Researcher: The target is the ribosome-associated translation inhibitor RaiA from the Patescibacteria group.

Target sequence: MNINIKGTGIELIPEIYNYLSKKLSALGKFVTDDDTGACANVEIGKTTNKQKNGEIFFTEINFTVRGIDSRVKAYGDSLMSSMDKAKDLALEKLRTEKDKLTSH

Starting minibinder: MKNIVKIDGSKLNVETDLSQEKALEAIKRVFEEVGKEFGDEIKAIDFEMINKNGKILLGFEFIMREKMSKKKIEEIGEELKKLVEKILEELQ

A model of the two together, with the target as the first chain:
């Protein structure tokens, strides 16, 4: 799966890429070898304080798997927290989107 | 030699034949080494990794803690270029 990534205003925290790489690898569970169009576009950064609970970090994932386009966005009190939440949202969405014929 | 590294002030662009996995490791190494050597000068990095035409493009913009002269920025930029070139070579 091809991954494009953009980070804006990222403080010098070296573990971010290991964490992101690990979370994105979990999306591979839904990718088959013949899914040549599988891709993810990831954006991470610090937002303004428009979250009521002080969660100022965000991660957004736009992904295409098995020809299905999806988008998730999560906020957290750390960059790693936002990435972890976005990964979980993406995995949940991939599970529910596998069956487009259900009650959606 | 399959890496092209260009610096313009505090902005650095890379074209590389590294795999996506190794390019992600390169980004990690840039953050680590810049934090060690330039942590007093650089507060944050804007970065990007793009898959294009079978190659990996990396972009970095190093955000300074304080306003600096153009000459000082260019001096730091040349050191950053050397640092990034070394990282890319080690991951080949």
């Amino acid at each position: 799966m091809n991954i494009n990534i953009k980070g804006t205003g990222i403080e010098l925290i070296p573990e971010i890429y290991n964490y992101l790489s690990k979370k994105l690898s979990a999306l591979g569970k839904f990718v088959t070898d013949d899914d040549t169009g599988a891709c993810a576009n990831v954006e991470i950064g610090k937002t303004t304080n428009k979250q009521k609970n002080g969660e100022i970090f965000f991660t957004e994932i736009n992904f295409t798997v098995r020809g299905i386009d999806s988008r998730v966005k999560a906020y957290g009190d750390s960059l790693m927290s936002s990435m972890d939440k976005a990964k979980d949202l993406a995995l949940e969405k991939l599970r529910t989107e596998k069956d487009k014929l259900t009650s959606h | 030699m399959k890496n092209i590294v260009k610096i313009d002030g505090s902005k650095l662009n890379v074209e590389t034949d590294l795999s996506q996995e190794k390019a992600l490791e390169a980004i990690k190494r840039v953050f680590e080494e810049v934090g060690k050597e330039f942590g007093d000068e650089i507060k944050a990095i804007d970065f990007e990794m793009i898959n294009k035409n079978g190659k990996i493009l990396l972009g970095f913009e190093f955000i300074m803690r304080e306003k600096m002269s153009k000459k000082k920025i260019e001096e730091i930029g040349e050191e950053l270029k050397k640092l990034v070139e070394k990282i890319l070579e080690e991951l080949q």

Modeller: Nothing here is measured in a lab; structures and outcomes alike are computed predictions.

Researcher: Does swapping the binder's F to Y at position 31 and A to L at position 44 bring stronger binding?

Modeller: No, predicted binding weakens. In the binder's first helix, F31 lies against target I10, E11, L12 and Y17; tyrosine hydrogen-bonds to the I10 backbone but leaves Y17. In the third strand, leucine loses alanine's contact with target G9. Binder V34 and I45 also leave target L12, so poorer hydrophobic packing may be the cost, though neither swap is isolated.

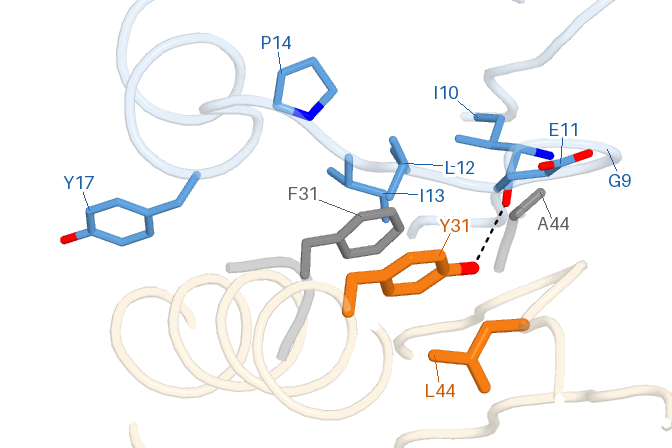
F to Y at position 31 and A to L at position 44 near target G9 through P14 and Y17, with old side chains gray, new ones orange and target residues blue. The close-ups each come from a single predicted structure, whose polar contacts are dashed; some don't hold up in repeat predictions, and the text doesn't count them.

Researcher: Say whether G to Y at position 35 raises binding.

Modeller: It doesn't; predicted binding is flat. This helix glycine only grazes target L12. Tyrosine rests against both L12 and P14, but the added contact brings no evident benefit.

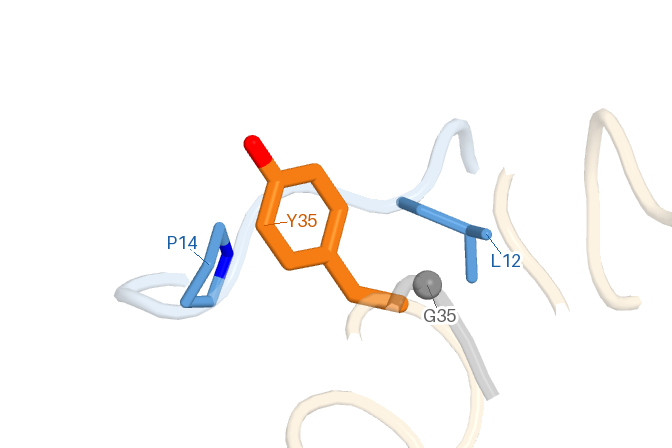
G to Y at position 35, with target L12 and P14.

Researcher: How does the variant with E to R at position 25 fare?

Modeller: About equally, by prediction. Neither side chain at this helix position keeps a steady contact with the target, which probably explains why reversing the charge matters so little.

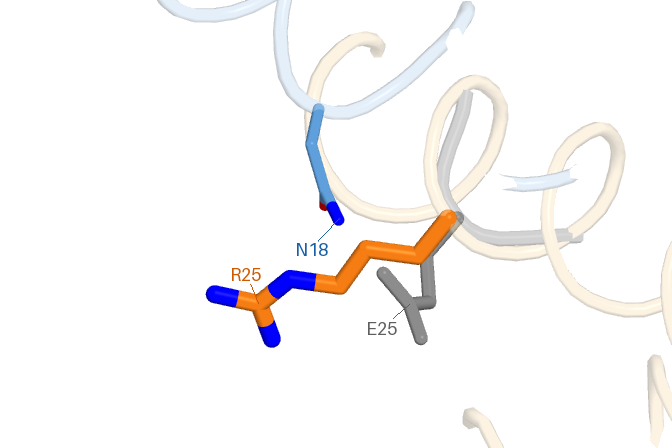
E to R at position 25, with target N18.

Researcher: How does K to L at position 28 stack up against the parent sequence?

Modeller: Roughly level in modelled binding. From the helix, lysine touches target Y17 and N18, while leucine touches Y17, L20 and S21. A more hydrophobic contact with this target helix seems to offer no advantage.

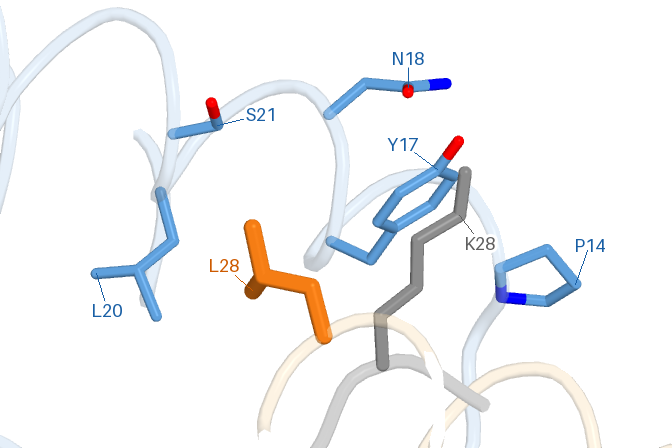
K to L at position 28, with target Y17, N18, L20 and S21.

Researcher: Does L to V at position 24, with I to E at position 45, strengthen binding?

Modeller: No, it is predicted to weaken. Valine in the helix settles against target Y17, but strand position 45 loses its backbone hydrogen bond to target I10 and its packing with L12. A carboxylate plausibly suits those hydrophobic neighbours poorly, although the valine could share the blame.

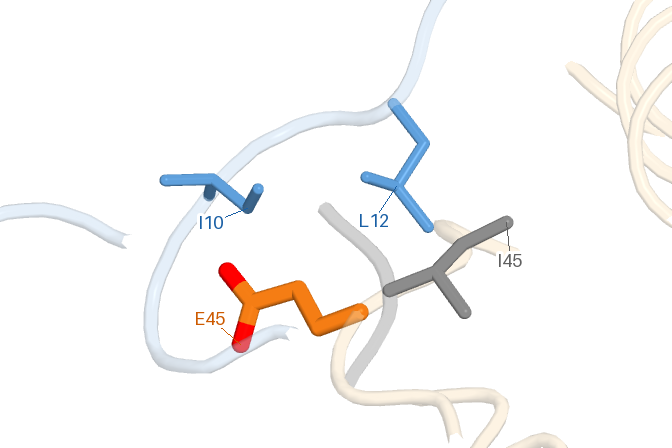
I to E at position 45, with target I10 and L12.

Researcher: Say whether E to F at position 32 raises binding.

Modeller: It doesn't; computed binding stays about the same. This helix position trades a contact with target P14 for one with Y17, apparently an even exchange.

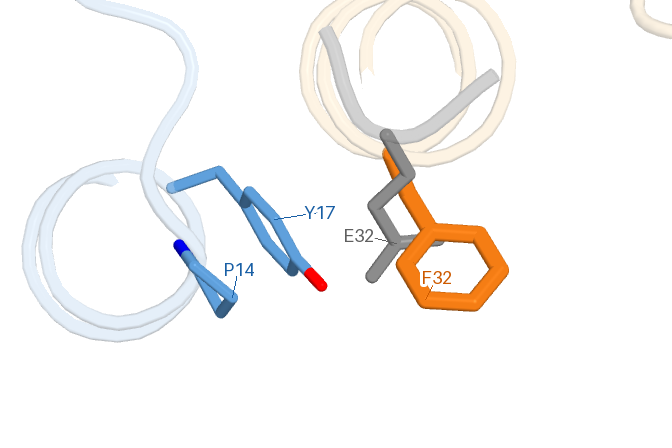
E to F at position 32, with target P14 and Y17.

Researcher: How does K to F at position 28, with I to V at position 45, fare?

Modeller: About equally in the prediction. Phenylalanine stays on target Y17 and exchanges N18 for P14. Valine, branched and hydrophobic like isoleucine, preserves both the backbone bond to target I10 and the packing against L12.

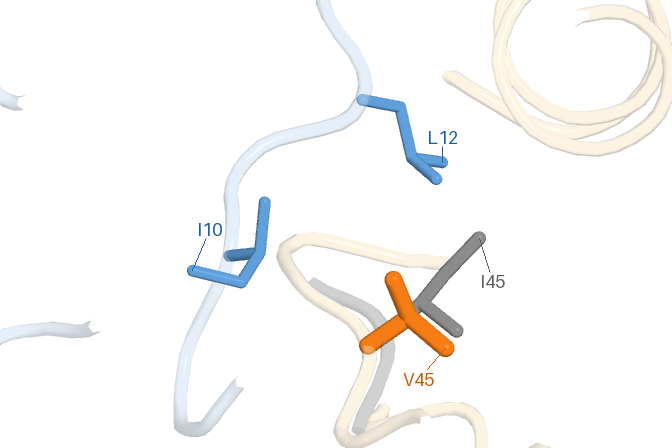
I to V at position 45, with target I10 and L12.

Researcher: Where does D to Y at position 46 stand against the parent sequence?

Modeller: Far behind in predicted binding. The strand's aspartate sits against target T8 and hydrogen-bonds to the G9 backbone. A bulky ring may not fit that spot, but the variant cannot be placed reliably on the target, so its contacts are unknown.

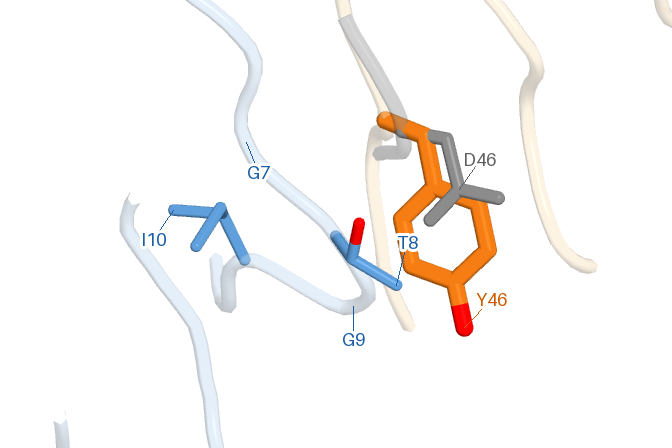
D to Y at position 46, laid onto the parent's pose, with target G7, T8, G9 and I10.

Researcher: Does F to I at position 31, with G to Y at position 35, bring stronger binding?

Modeller: No, predicted binding drops sharply. Isoleucine merely brushes target L12, where phenylalanine spans I10, E11, L12 and Y17. Binder Y35 reaches L12, while V34 loses it. Since the tyrosine alone is neutral, removing the F31 ring is the likelier cause.

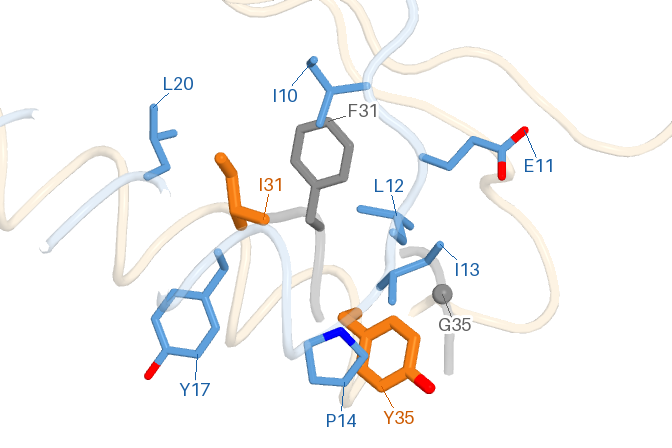
F to I at position 31 and G to Y at position 35, with target I10 through P14, Y17 and L20.

Researcher: Say whether K to E at position 28 raises binding.

Modeller: It does in the prediction, and this variant replaces the starting design as the parent sequence. Glutamate keeps target Y17 and N18, adds L20, and hydrogen-bonds to the backbone of L20 and S21. Leucine and phenylalanine make no such bonds, suggesting that polar anchoring is what helps.

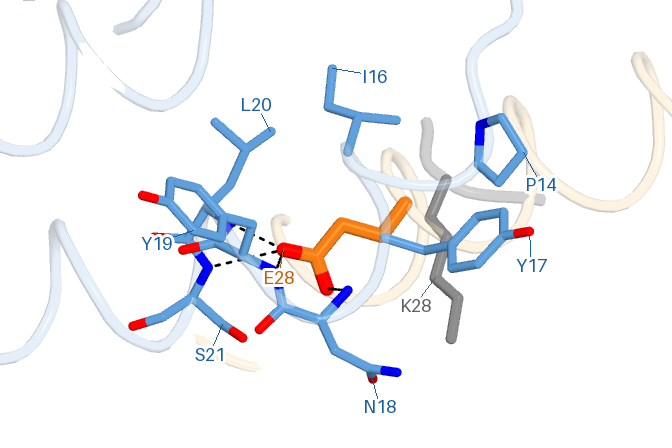
K to E at position 28, with target P14 and I16 through S21.

Researcher: How does A to I at position 44 fare against that parent?

Modeller: It is predicted to fare worse. The larger side chain gives up target G9 and hardly reaches I10. Binder I45 gains a backbone bond to G9, but F31 loses target I10, and binder I42 and I45 lose L12. As with leucine here, the bulk seems to disturb neighbouring packing in this setting.

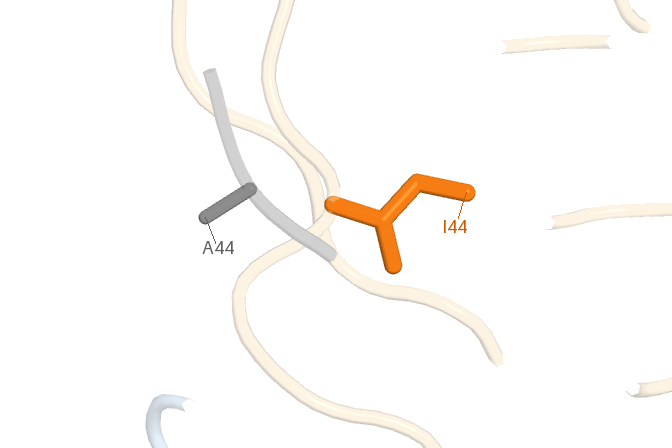
A to I at position 44, with the old binder laid onto the new pose and no target residue close enough to draw.

Researcher: How does E to F at position 28 stack up?

Modeller: Behind the parent sequence in modelled binding. The ring retains only target Y17, giving up N18 and the backbone bonds to L20 and S21. That supports the idea that glutamate's hydrogen bonds matter.

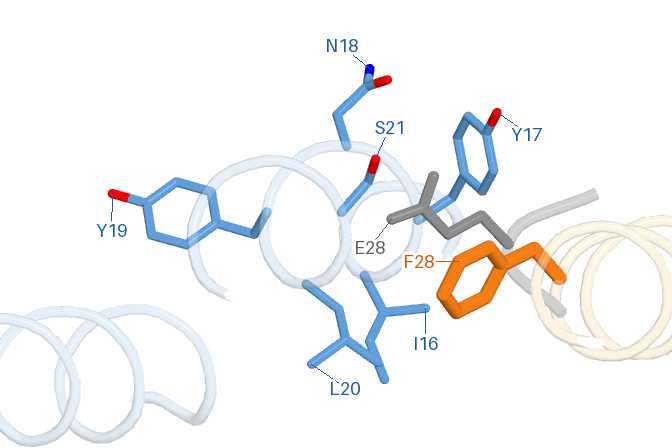
E to F at position 28, with target I16 through S21.

Researcher: Does E to F at position 28 strengthen binding when joined by S to K at position 69?

Modeller: No, computed binding again weakens. F28 still touches only target Y17. Position 69 lies in a binder loop with no lasting target contact before or after, so lysine appears to offer no compensation.

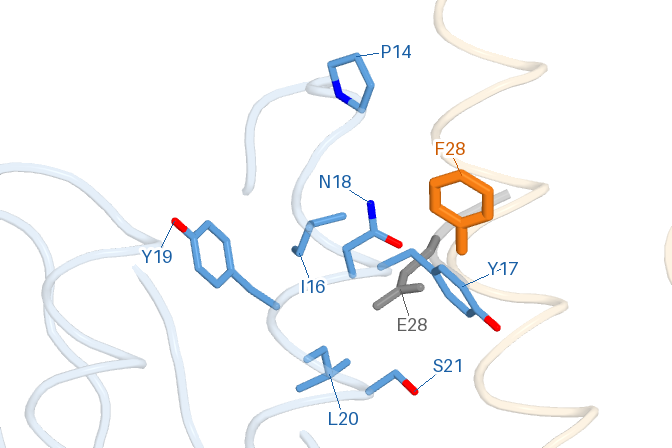
E to F at position 28, with target P14 and I16 through S21.

Researcher: Say whether F to P at position 31, with N to S at position 51, raises binding.

Modeller: It doesn't; it lowers predicted binding. Proline touches target Y17 instead of I10 and L12, and tends to distort helices. On the strand, N51 contacts target N2 and hydrogen-bonds to I3 and N4, whereas the shorter serine keeps only its own backbone's bond to N4. Either swap could be responsible.

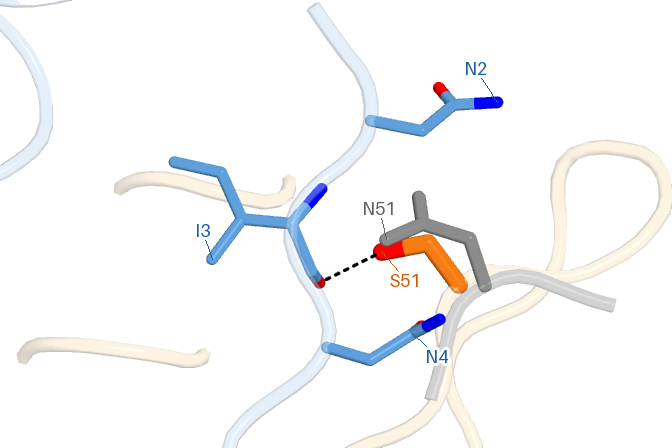
N to S at position 51, with target N2, I3 and N4.

Researcher: How does F to E at position 47, with N to Q at position 51, fare?

Modeller: Far worse by prediction, with no dependable bound arrangement. Strand residue F47 nestles among target I5, G7, I10 and I44, and pairs its backbone with G7. Burying a charge there is probably costly, while the longer glutamine may upset the bonds to target I3 and N4. Their effects cannot be separated.

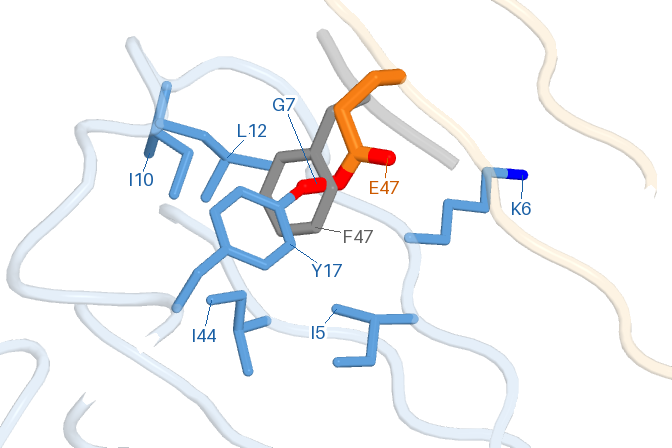
F to E at position 47, with target residues including I5, G7, I10 and I44.

Researcher: How does E to Q at position 48, with I to T at position 50, stack up?

Modeller: Roughly level in expected binding. Position 48 only skims target I5 and K6 either way, and threonine makes fuller contact with N4 than isoleucine does. Both strand side chains seem peripheral, and the parent still carries only the E28 swap.

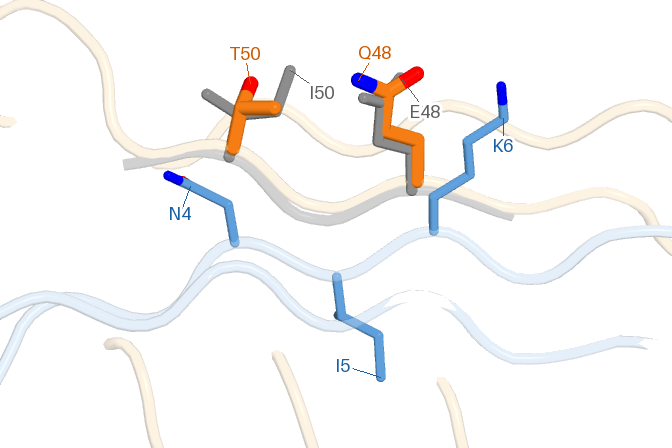
E to Q at position 48 and I to T at position 50, with target N4, I5 and K6.

Researcher: Does G to Y at position 35, with A to I at position 44, bring stronger binding?

Modeller: Yes, stronger binding is predicted, and both swaps join the parent sequence. The binder shifts. Where glycine scarcely meets target L12, Y35 lies along E11 through P14, hydrogen-bonding to E11 and the L12 backbone. Binder I44 moves from target G9 to L12, with both packing and a backbone bond, while I45 loses its bond to target I10.

Alone, the tyrosine is neutral in the starting design and the isoleucine harmful in the E28 parent. Together they seem to support a placement that neither secures separately.

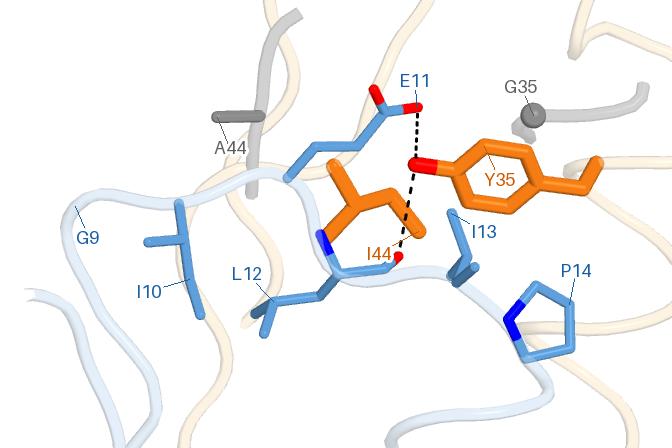
G to Y at position 35 and A to I at position 44, with target G9 through P14.

Researcher: Say whether I to W at position 44, with F to W at position 47, raises binding.

Modeller: It doesn't; modelled binding falls steeply. Binder position 44 loses its hold on target L12. W47 keeps target I5 and the G7 backbone bond, and trades Y17 for the target's L12 and I44. The binder moves, pulling Q20 off target M1, N2 and I3. The two large rings together may be more than this strand can accommodate.

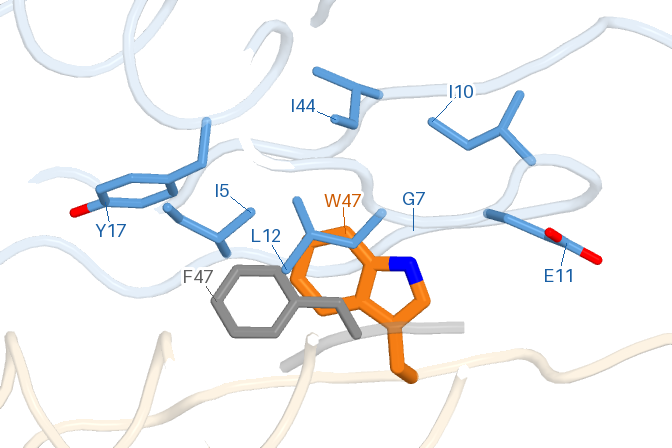
F to W at position 47, with target residues including I5, G7, L12, Y17 and I44.

Researcher: How does I to T at position 45, with D to H at position 46, fare?

Modeller: Better in predicted binding, so both are kept. Position 45 switches its backbone partner from target G9 to G7. Where aspartate meets target T8 and G9, histidine lies against N4 and K6 and hydrogen-bonds to N4. Binder F47 now pairs with target I5, and M49 with I3, while Q20 loses the target's first residues.

The strand pairing has slid by two residues, which keeps side chains on the same face of the sheet. That alignment may fit better, though neither swap can take sole credit. Histidine's fit also cautions against reading the tyrosine result as a ban on rings at 46.

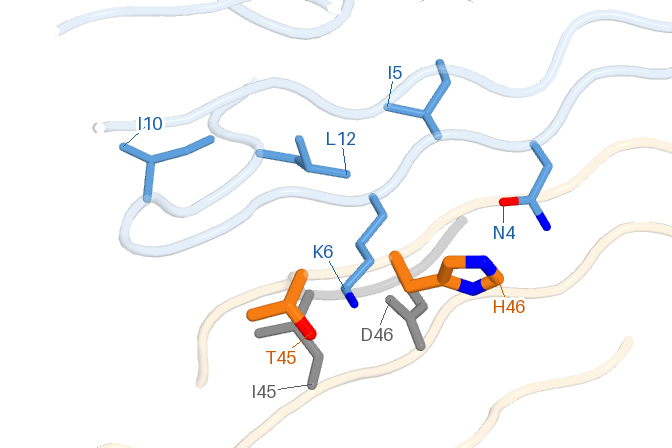
I to T at position 45 and D to H at position 46, with the old binder laid onto the new pose, near target N4, I5, K6, I10 and L12.

Researcher: Which design is best overall?

Modeller: That last variant, carrying E28, Y35, I44, T45 and H46. It is predicted to bind far better than the start, with a confidently modelled interface.

Final sequence: MKNIVKIDGSKLNVETDLSQEKALEAIERVFEEVYKEFGDEIKITHFEMINKNGKILLGFEFIMREKMSKKKIEEIGEELKKLVEKILEELQ

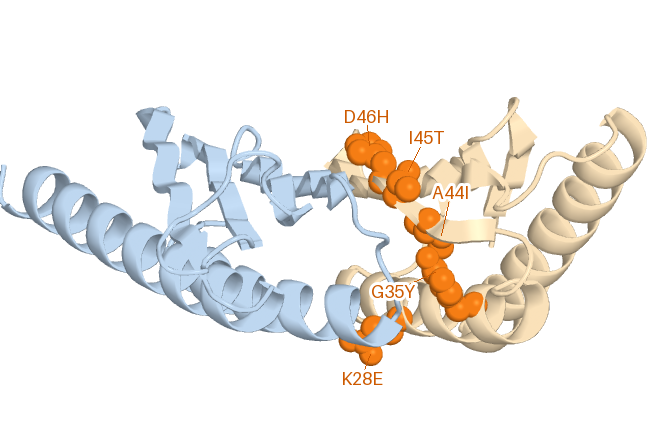
The whole final complex, with the target pale blue, the binder pale orange and side chains that differ from the start as orange spheres.

Researcher: What does this target want from a binder?

Modeller: The predictions favor a strand paired along the target's N-terminal strand, with binder T45, F47 and M49 bonding backbone to backbone with target G7, I5 and I3. Polar side chains supplement it: H46 bonds to target N4, and N51 to M1 and N2.

They also favor hydrophobic cover for target L12, P14 and Y17, supplied by aromatic F31, Y35 and F47 and aliphatic I27 and I44. Target E11 takes a hydrogen bond from binder Y35 and a salt bridge from R65. Glutamate is the best residue tried at 28, although it is not among the final contacts, so its role after the shifts is uncertain.

The predictions discourage replacing F31, putting a charge at 47, tyrosine at 46, tryptophans at both 44 and 47, or enlarging 44 without Y35, though several of those warnings rest on paired swaps. Pairs deserve judging as pairs, because a swap that hurts alone can be part of a gain when the binder settles differently.